Side-chain swaps in a minibinder for a ubiquinone-binding protein

The target was a ubiquinone-binding protein from a Chromatiales bacterium, possibly a single domain of it. The site was a largely hydrophobic groove formed by helices, strands and loops, with charged residues along its rim. All structures and binding effects described here were predicted by computation, and none was measured in an experiment.

Target sequence: MRVVNRNALVPYSAEAMYRLVDNVESYPEFLPWCAAAELISRDTDELVAGLTIGYGALNSQFTTRNKLKPPEQMTMELLDGPFSSLEGVWSFGQVGEQGCEVKLHVEFEFSSAVQDALFGGTFELICNELIDAFIRRAHDLYG

Starting binder, 64 residues: SFLSREEFRREMRERFERIQRRLDERIEEYRRRGGGEDEEELRAVAKFILAFFAYMAAAAASSQ

Co-folded model of the target and the binder:
Amino acid sequence: MRVVNRNALVPYSAEAMYRLVDNVESYPEFLPWCAAAELISRDTDELVAGLTIGYGALNSQFTTRNKLKPPEQMTMELLDGPFSSLEGVWSFGQVGEQGCEVKLHVEFEFSSAVQDALFGGTFELICNELIDAFIRRAHDLYG
Amino acid sequence: SFLSREEFRREMRERFERIQRRLDERIEEYRRRGGGEDEEELRAVAKFILAFFAYMAAAAASSQ
Repeated sequence: MRVVNRNALVPYSAEAMYRLVDNVESYPEFLPWCAAAELISRDTDELVAGLTIGYGALNSQFTTRNKLKPPEQMTMELLDGPFSSLEGVWSFGQVGEQGCEVKLHVEFEFSSAVQDALFGGTFELICNELIDAFIRRAHDLYG
Repeated sequence: SFLSREEFRREMRERFERIQRRLDERIEEYRRRGGGEDEEELRAVAKFILAFFAYMAAAAASSQ
């Protein structure tokens, strides 16, 4: 099993940062590879979404379950795919009156040793890049 | 310090394409060392990894 932990301090509230990750239905508007996003169900503390990814020859679908504890935490679980386990956790801790500590925790295990040997390091890099992209987006919207 | 919507989309496309190339290179190296028996499955796995990146990046990009 591999684990990635990253954190950052930003001058935006925990609620503002949480809102950035919550709106899955708008994804096709901003990303050239996201052909569709579908809300399958939503409850007070959980949502399930289906995403269709299309870019060139890439054509893939997958399903996530997100456990919601606004504004402090969102847990993301991939319900299908090549992993024996994959869980992502965004945490947003209020710091002072106007700031937030953003944390990303990812645990994953590929279904096979060959997959882990080929892709495990690249997947860790992807997870590291995601918090950077998220922070940059926050600065673009709120800064 | 502010990116336009177009600049953000271009940067995400560049990151996506860089990741795709890295995954393709790993599969090609595996194939050249005699491991090509699983190539179709490995390419399907690479597609899911790209899809996961797209999902997480979209979460970062979702505000209007």

The binder had two helices. The second lay in the groove, while the first ran alongside it, near the target helices carrying F119 and R136. Each variant was compared with the parent sequence, meaning the best design up to that point, and only a variant that ranked higher replaced it.

Y30V/A60E ranked lower than the starting design and could not be placed on the target with confidence. Binder Y30, in the first helix, had rested on target V114 and L118, and binder A60, late in the second, on target A133 and F134. A shorter side chain at one hydrophobic patch or a charge at the other could each have been costly.

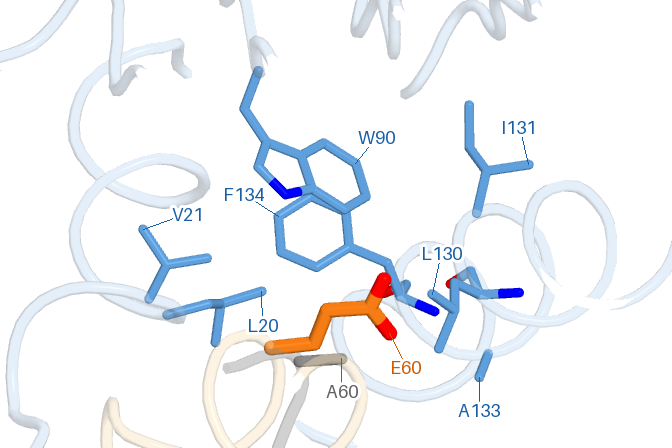
A60E near target L20, L130, A133 and F134, with the old side chain in gray, the new one in orange and target residues in blue. Throughout, dashed lines are the polar contacts of just the one model drawn; the text counts only contacts that most of the models share.

Y30L/F52W/A61R also ranked lower, again with no reliable binding mode. Besides changing Y30, it enlarged binder F52, which had packed against target F123, and put a positive charge at binder position 61, which had grazed target F30 and R137. Crowding or charge repulsion was plausible, but no single swap could be blamed.

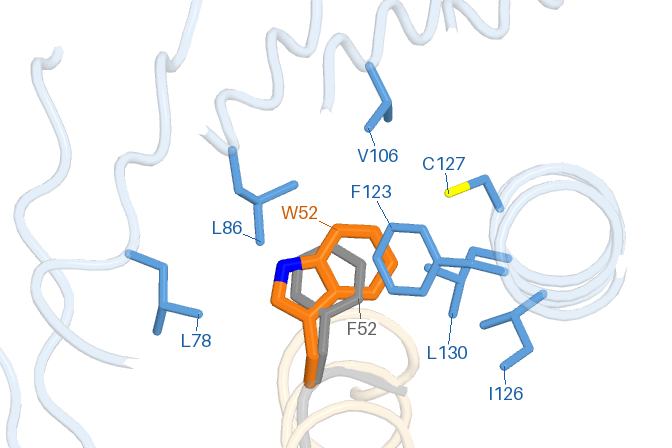
F52W among target L86, V106, F123, I126 and L130.

A59I left the ranking about level. The alanine, late in the second helix, had only brushed target L20, V21 and Y27, whereas isoleucine packed against V21 and Y27. Binder E11 lost its packing on target R136, and the added hydrophobic bulk brought no net benefit.

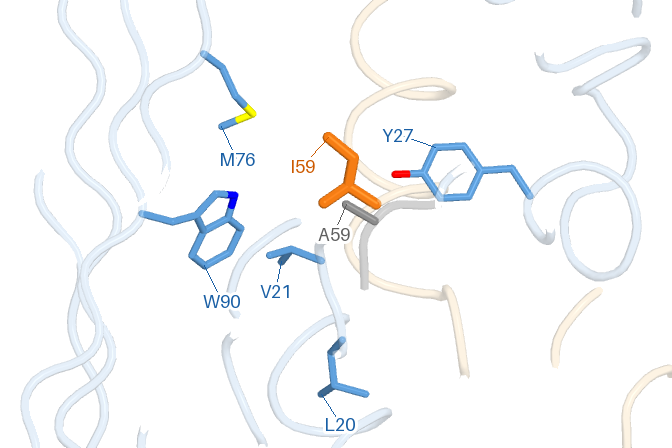
A59I beside target L20, V21 and Y27.

I49L ranked about the same as the parent sequence. In the middle of the second helix, leucine kept isoleucine's contacts with target F110, F119 and F123 and also reached F83. This aromatic cluster appeared to accept either shape, and the swap was not kept.

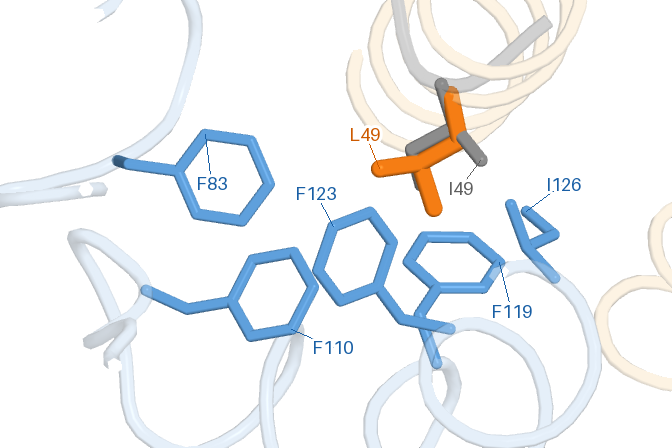
I49L with target F83, F110, F119 and F123.

A54L ranked higher and became the parent sequence. Alanine had touched target W33 and I53. Leucine retained both, extended to target Y55 and made a backbone hydrogen bond to W33. Fuller coverage of this hydrophobic edge may have outweighed the packing lost by binder R9, M12 and F16 in the first helix.

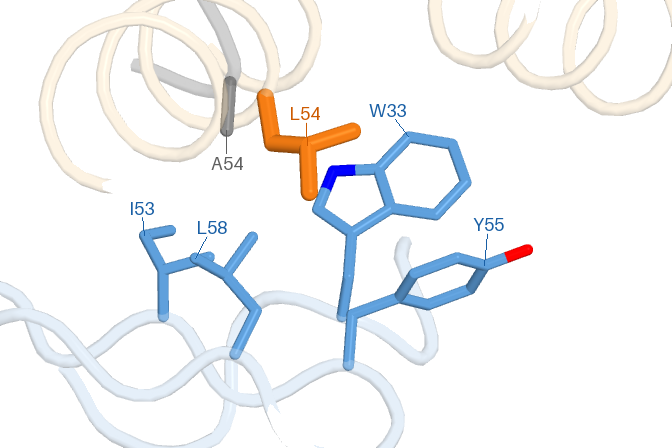
A54L next to target W33, I53 and Y55.

Y55I ranked lower. The binder's tyrosine had lain in the groove against target Y27, L51, I53, F62 and T64. Isoleucine traded Y27 and I53 for M76 and L78, while binder F48 lost target L78 and F83. In this parent sequence, the smaller side chain seemed to unsettle nearby packing.

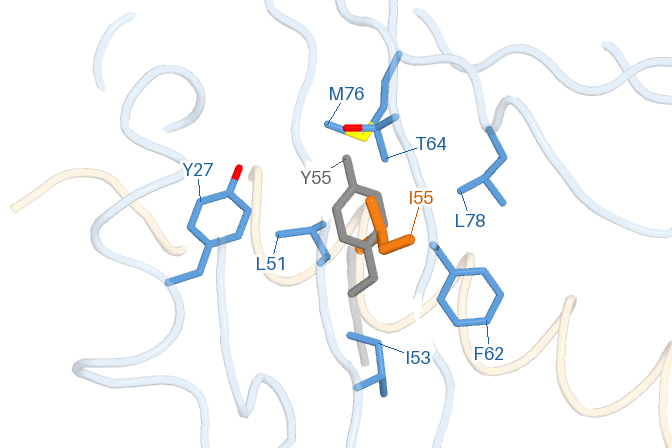
Binder swap Y55I among target Y27, L51, I53, F62, T64 and M76.

With A59R/A60L the design ranked higher, and both swaps were carried forward. Binder A59 had touched target Y27. Arginine instead packed on V24 and hydrogen-bonded to N66 and the backbone of V21. Leucine at 60 added target A133 to the existing F134 contact. Arginine's long stem and polar tip could use partners that isoleucine could not, although its contribution was not separated from leucine's.

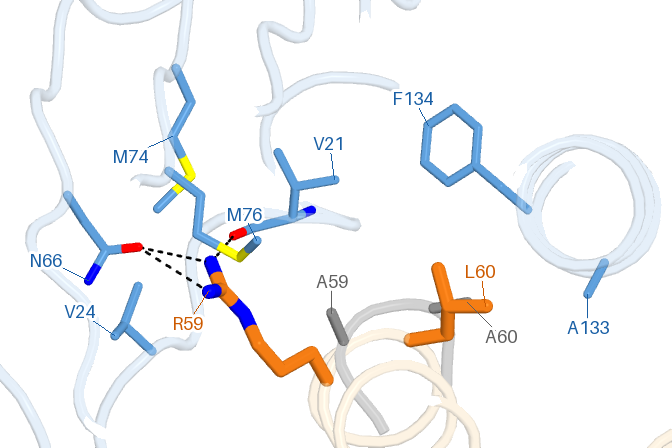
A59R/A60L with target V21, V24, N66, A133 and F134.

R13Q/R15I/F53K ranked far lower, and its position on the target was uncertain. In the first helix, binder R13 had hydrogen-bonded to target Y55, and R15 had made a salt bridge and a hydrogen bond with target E129. In the second, F53 had packed on target I126 and L130. The variant removed a charge pair and introduced lysine at a hydrophobic surface, and either might have hurt.

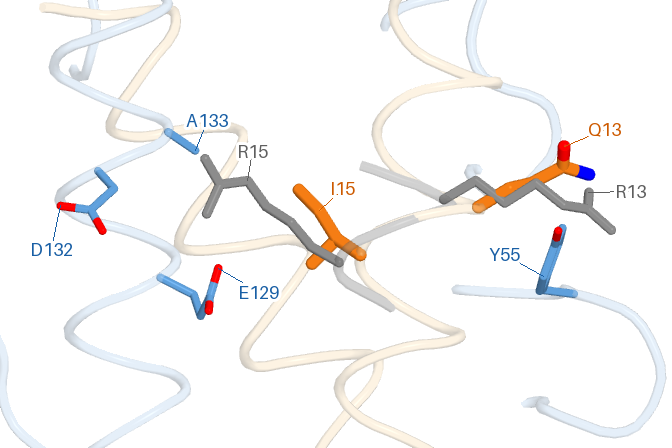
R15I and R13Q near target Y55, E129 and D132, with the variant overlaid on the earlier design's pose.

L54D/A61V/S63A ranked higher and was adopted as the parent sequence. Aspartate at 54 gave up leucine's contacts with target W33, I53 and Y55 and touched L31 instead. Valine at 61 kept target F30 but left P28 and L31, and position 63 lost its contacts with target R19 and L20. Both V61 and A63 now made backbone hydrogen bonds to target R137. A reseated binder tail may explain the gain, so it did not show that aspartate itself was better than leucine.

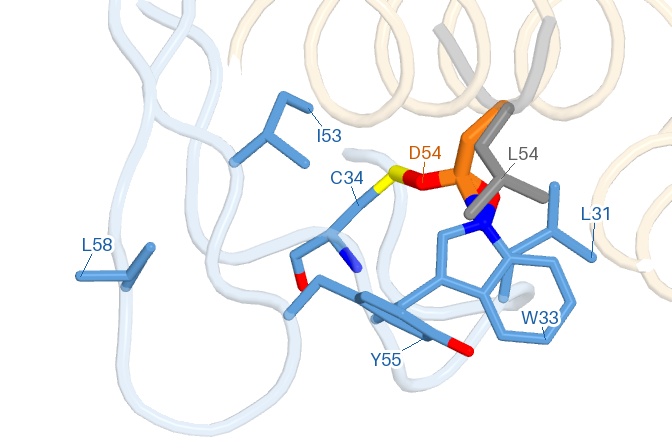
L54D near target L31, W33, I53 and Y55.

Y55I, made in this new parent sequence, ranked far lower. The binder's tyrosine had hydrogen-bonded to the backbone of target V24 and packed on L51 and F62. Isoleucine kept that packing and added Y27, L31 and M76, but could not supply the hydroxyl. Binder L3 also lost its backbone hydrogen bond to target D140. Wider hydrophobic contact apparently did not offset these losses here.

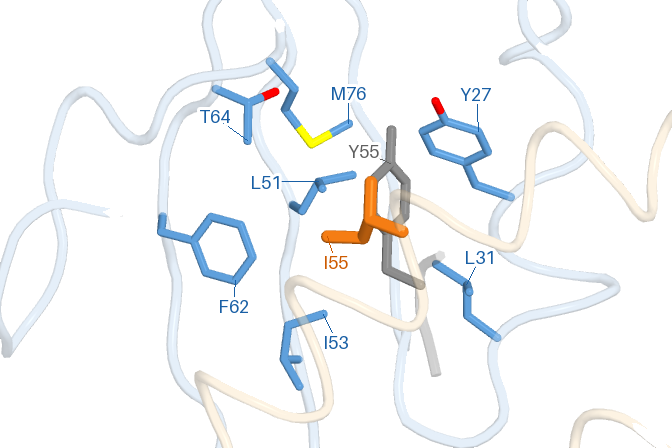
Binder swap Y55I with target Y27, L31, L51, F62 and M76.

E25R made no appreciable difference to the ranking. Neither side chain at this first-helix position made steady contact with the target, which probably explains why reversing the charge mattered so little.

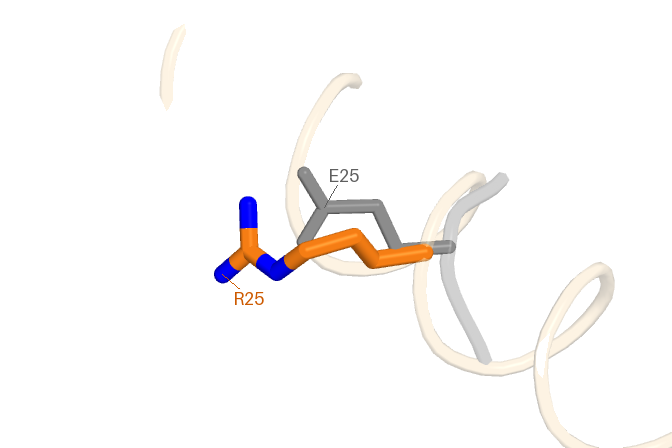
E25R, with no target residue close enough to be drawn.

A46L ranked far lower. The alanine, in the second helix, had just grazed target F119, and leucine made no steady target contact. The contacts did not explain so large a drop, though the extra bulk may have disturbed packing between the binder's own helices.

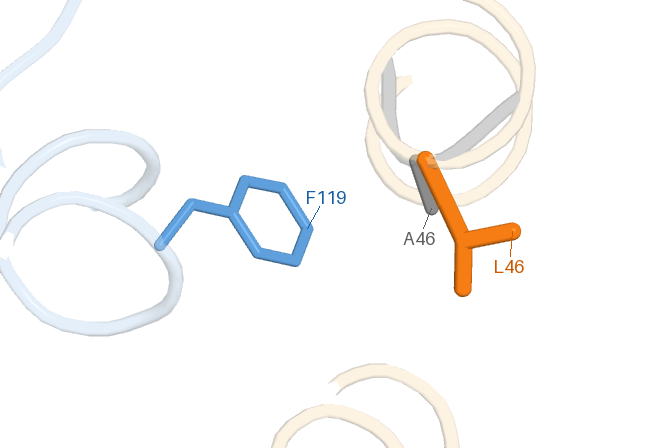
A46L beside target F119.

A58S ranked level with the parent sequence and was not retained. Binder A58 had packed on target P28, whereas serine hydrogen-bonded to the backbone of target L31. A small nonpolar contact and a small polar one seemed interchangeable here.

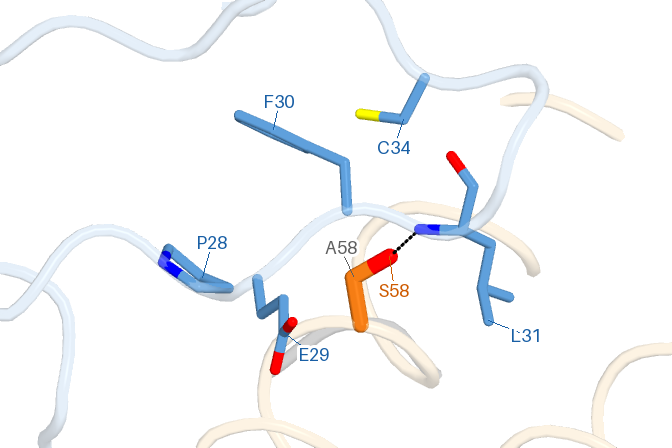
A58S near target P28, F30 and L31.

L60M ranked far lower. Methionine kept leucine's packing on target A133 and F134 and reached L130, but the backbone hydrogen bond to target R137 disappeared. So did those from binder L3 to target D140 and from binder R59 to target N23. The longer, more flexible side chain may have shifted this end of the binder.

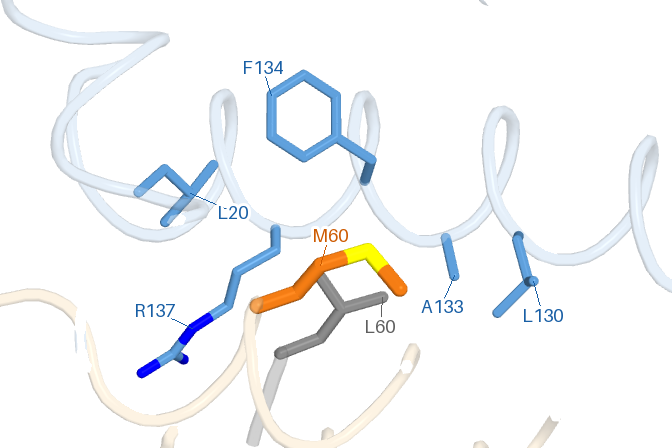
L60M among target L20, L130, A133, F134 and R137.

The pair D54M/Y55V ranked lower. Methionine exchanged aspartate's contact with target L31 for the W33, I53 and Y55 contacts that leucine had once made. Valine at binder position 55 packed on target L51, I53 and F62 but lost the hydrogen bond to V24. Since similar contacts at 54 had accompanied a gain earlier, the loss of tyrosine was a plausible cause, though it was not isolated.

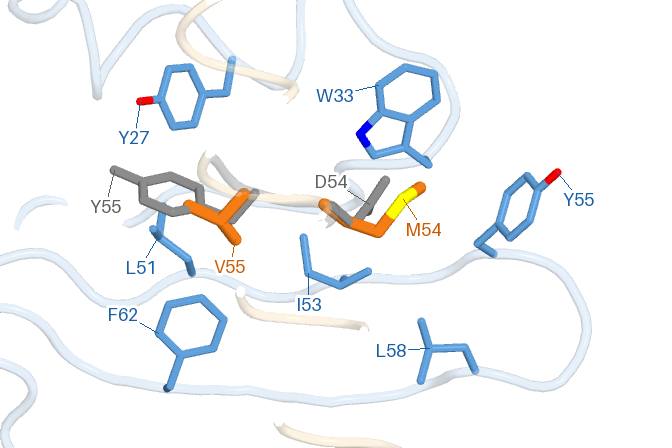
Binder swaps Y55V and D54M with target W33, L51, I53, Y55 and F62.

L42K ranked far lower and yielded no dependable complex. Binder L42, early in the second helix, had packed against target V114, L118 and F119. That patch offered nothing to balance a positive charge, and this single swap suggested that it needed a hydrophobic partner.

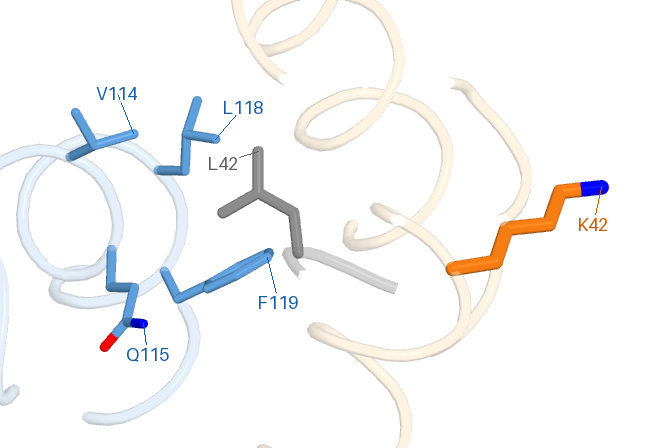
L42K near target V114, L118 and F119, with the variant overlaid on the earlier design's pose.

R22Q/A57D ranked far lower as well. Binder R22, in the first helix, had lain on target T122 and L125, while glutamine only skimmed T122. At binder position 57, alanine and aspartate both made marginal contact with target L130. Lost packing or an unpaired charge beside a hydrophobic residue could have been responsible.

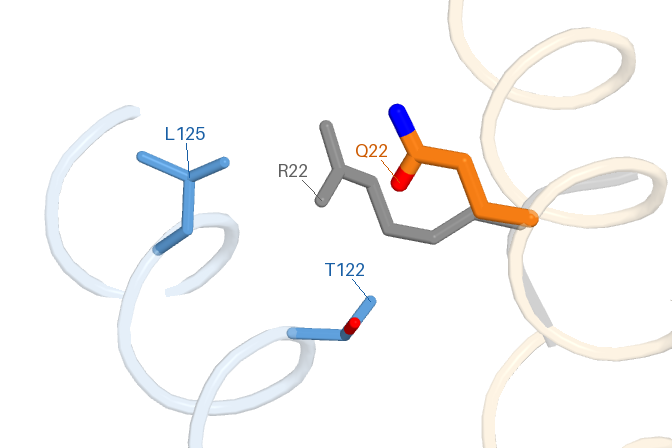
R22Q next to target T122 and L125.

I49L, made again in the current parent sequence, ranked higher and was kept. As before, leucine added target F83 to isoleucine's contacts with F110, F119 and F123. The same contact change had been neutral earlier, so its value apparently depended on the swaps accumulated farther along the helix.

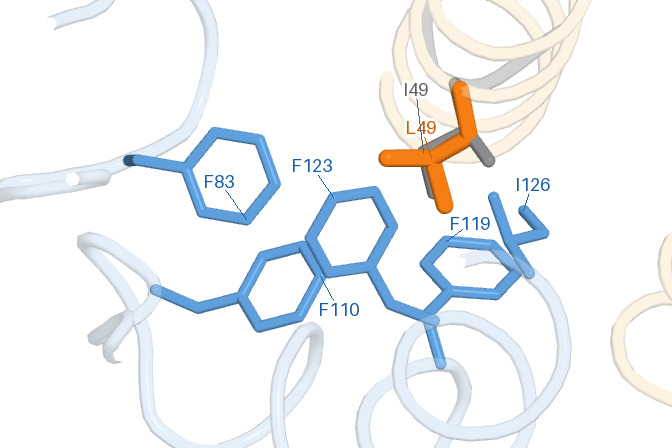
I49L within reach of target F83, F110, F119 and F123.

Y55I, now combined with L49, ranked higher and was carried forward. In this parent sequence, the binder's tyrosine had packed on target Y27, L51 and F62 without the hydrogen bond to V24. Isoleucine contacted Y27, L31, L51 and I53. Binder E37 gained a hydrogen bond to target S112, while binder V45 and F48 left target P82. I49L was the only difference from the sequence in which this swap had ranked far lower, suggesting that the two positions jointly set how the helix sat in the groove.

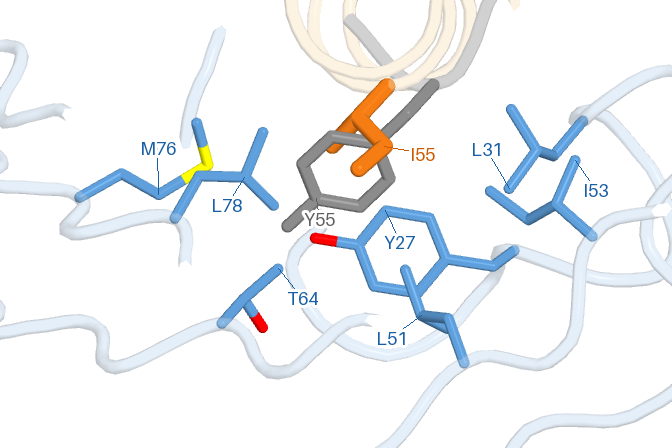
Binder swap Y55I among target Y27, L31, L51 and I53.

That variant was the best overall. It carried I49L/A54D/Y55I/A59R/A60L/A61V/S63A relative to the starting design, ranked far higher than it, and had a confidently predicted interface.

Final binder: SFLSREEFRREMRERFERIQRRLDERIEEYRRRGGGEDEEELRAVAKFLLAFFDIMAARLVSAQ

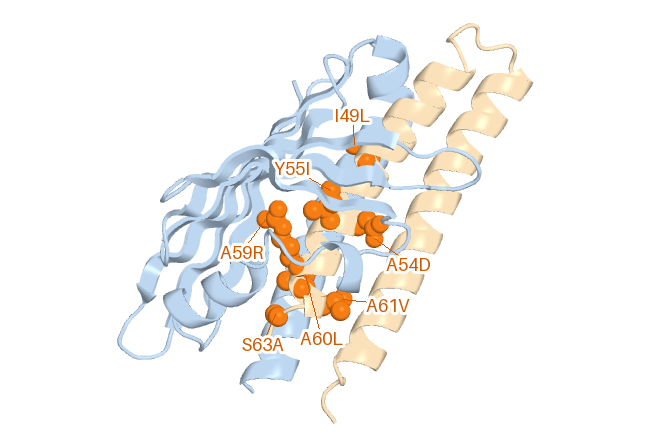
The whole final complex, with the target in pale blue, the binder in pale orange and side chains that differ from the start as orange spheres.

For this target, the predictions favored a helix with a hydrophobic face lying along the groove. Binder L42 covered target L118 and F119, and L49 met F108 and F110. The binder's aromatic F48, F52 and F53 engaged a surface including target F62, L86, I126 and L130, although none was tested alone. Position 60 favored leucine over methionine against target A133 and F134. Position 55 favored isoleucine only once L49 was present, and tyrosine in the earlier sequences.

Polar groups were favored where they had partners, with binder R59 reaching target Y27 and N66, R15 pairing with E129 and D132, and the tail backbone meeting R137. Position 25 tolerated a charge reversal, and position 58 took alanine or serine. The predictions argued against a charge at 42 and added bulk at 46. Less directly, since these swaps came in combination, they argued against shrinking R22 or Y30, enlarging F52, and placing charges at 53, 57, 60 or 61.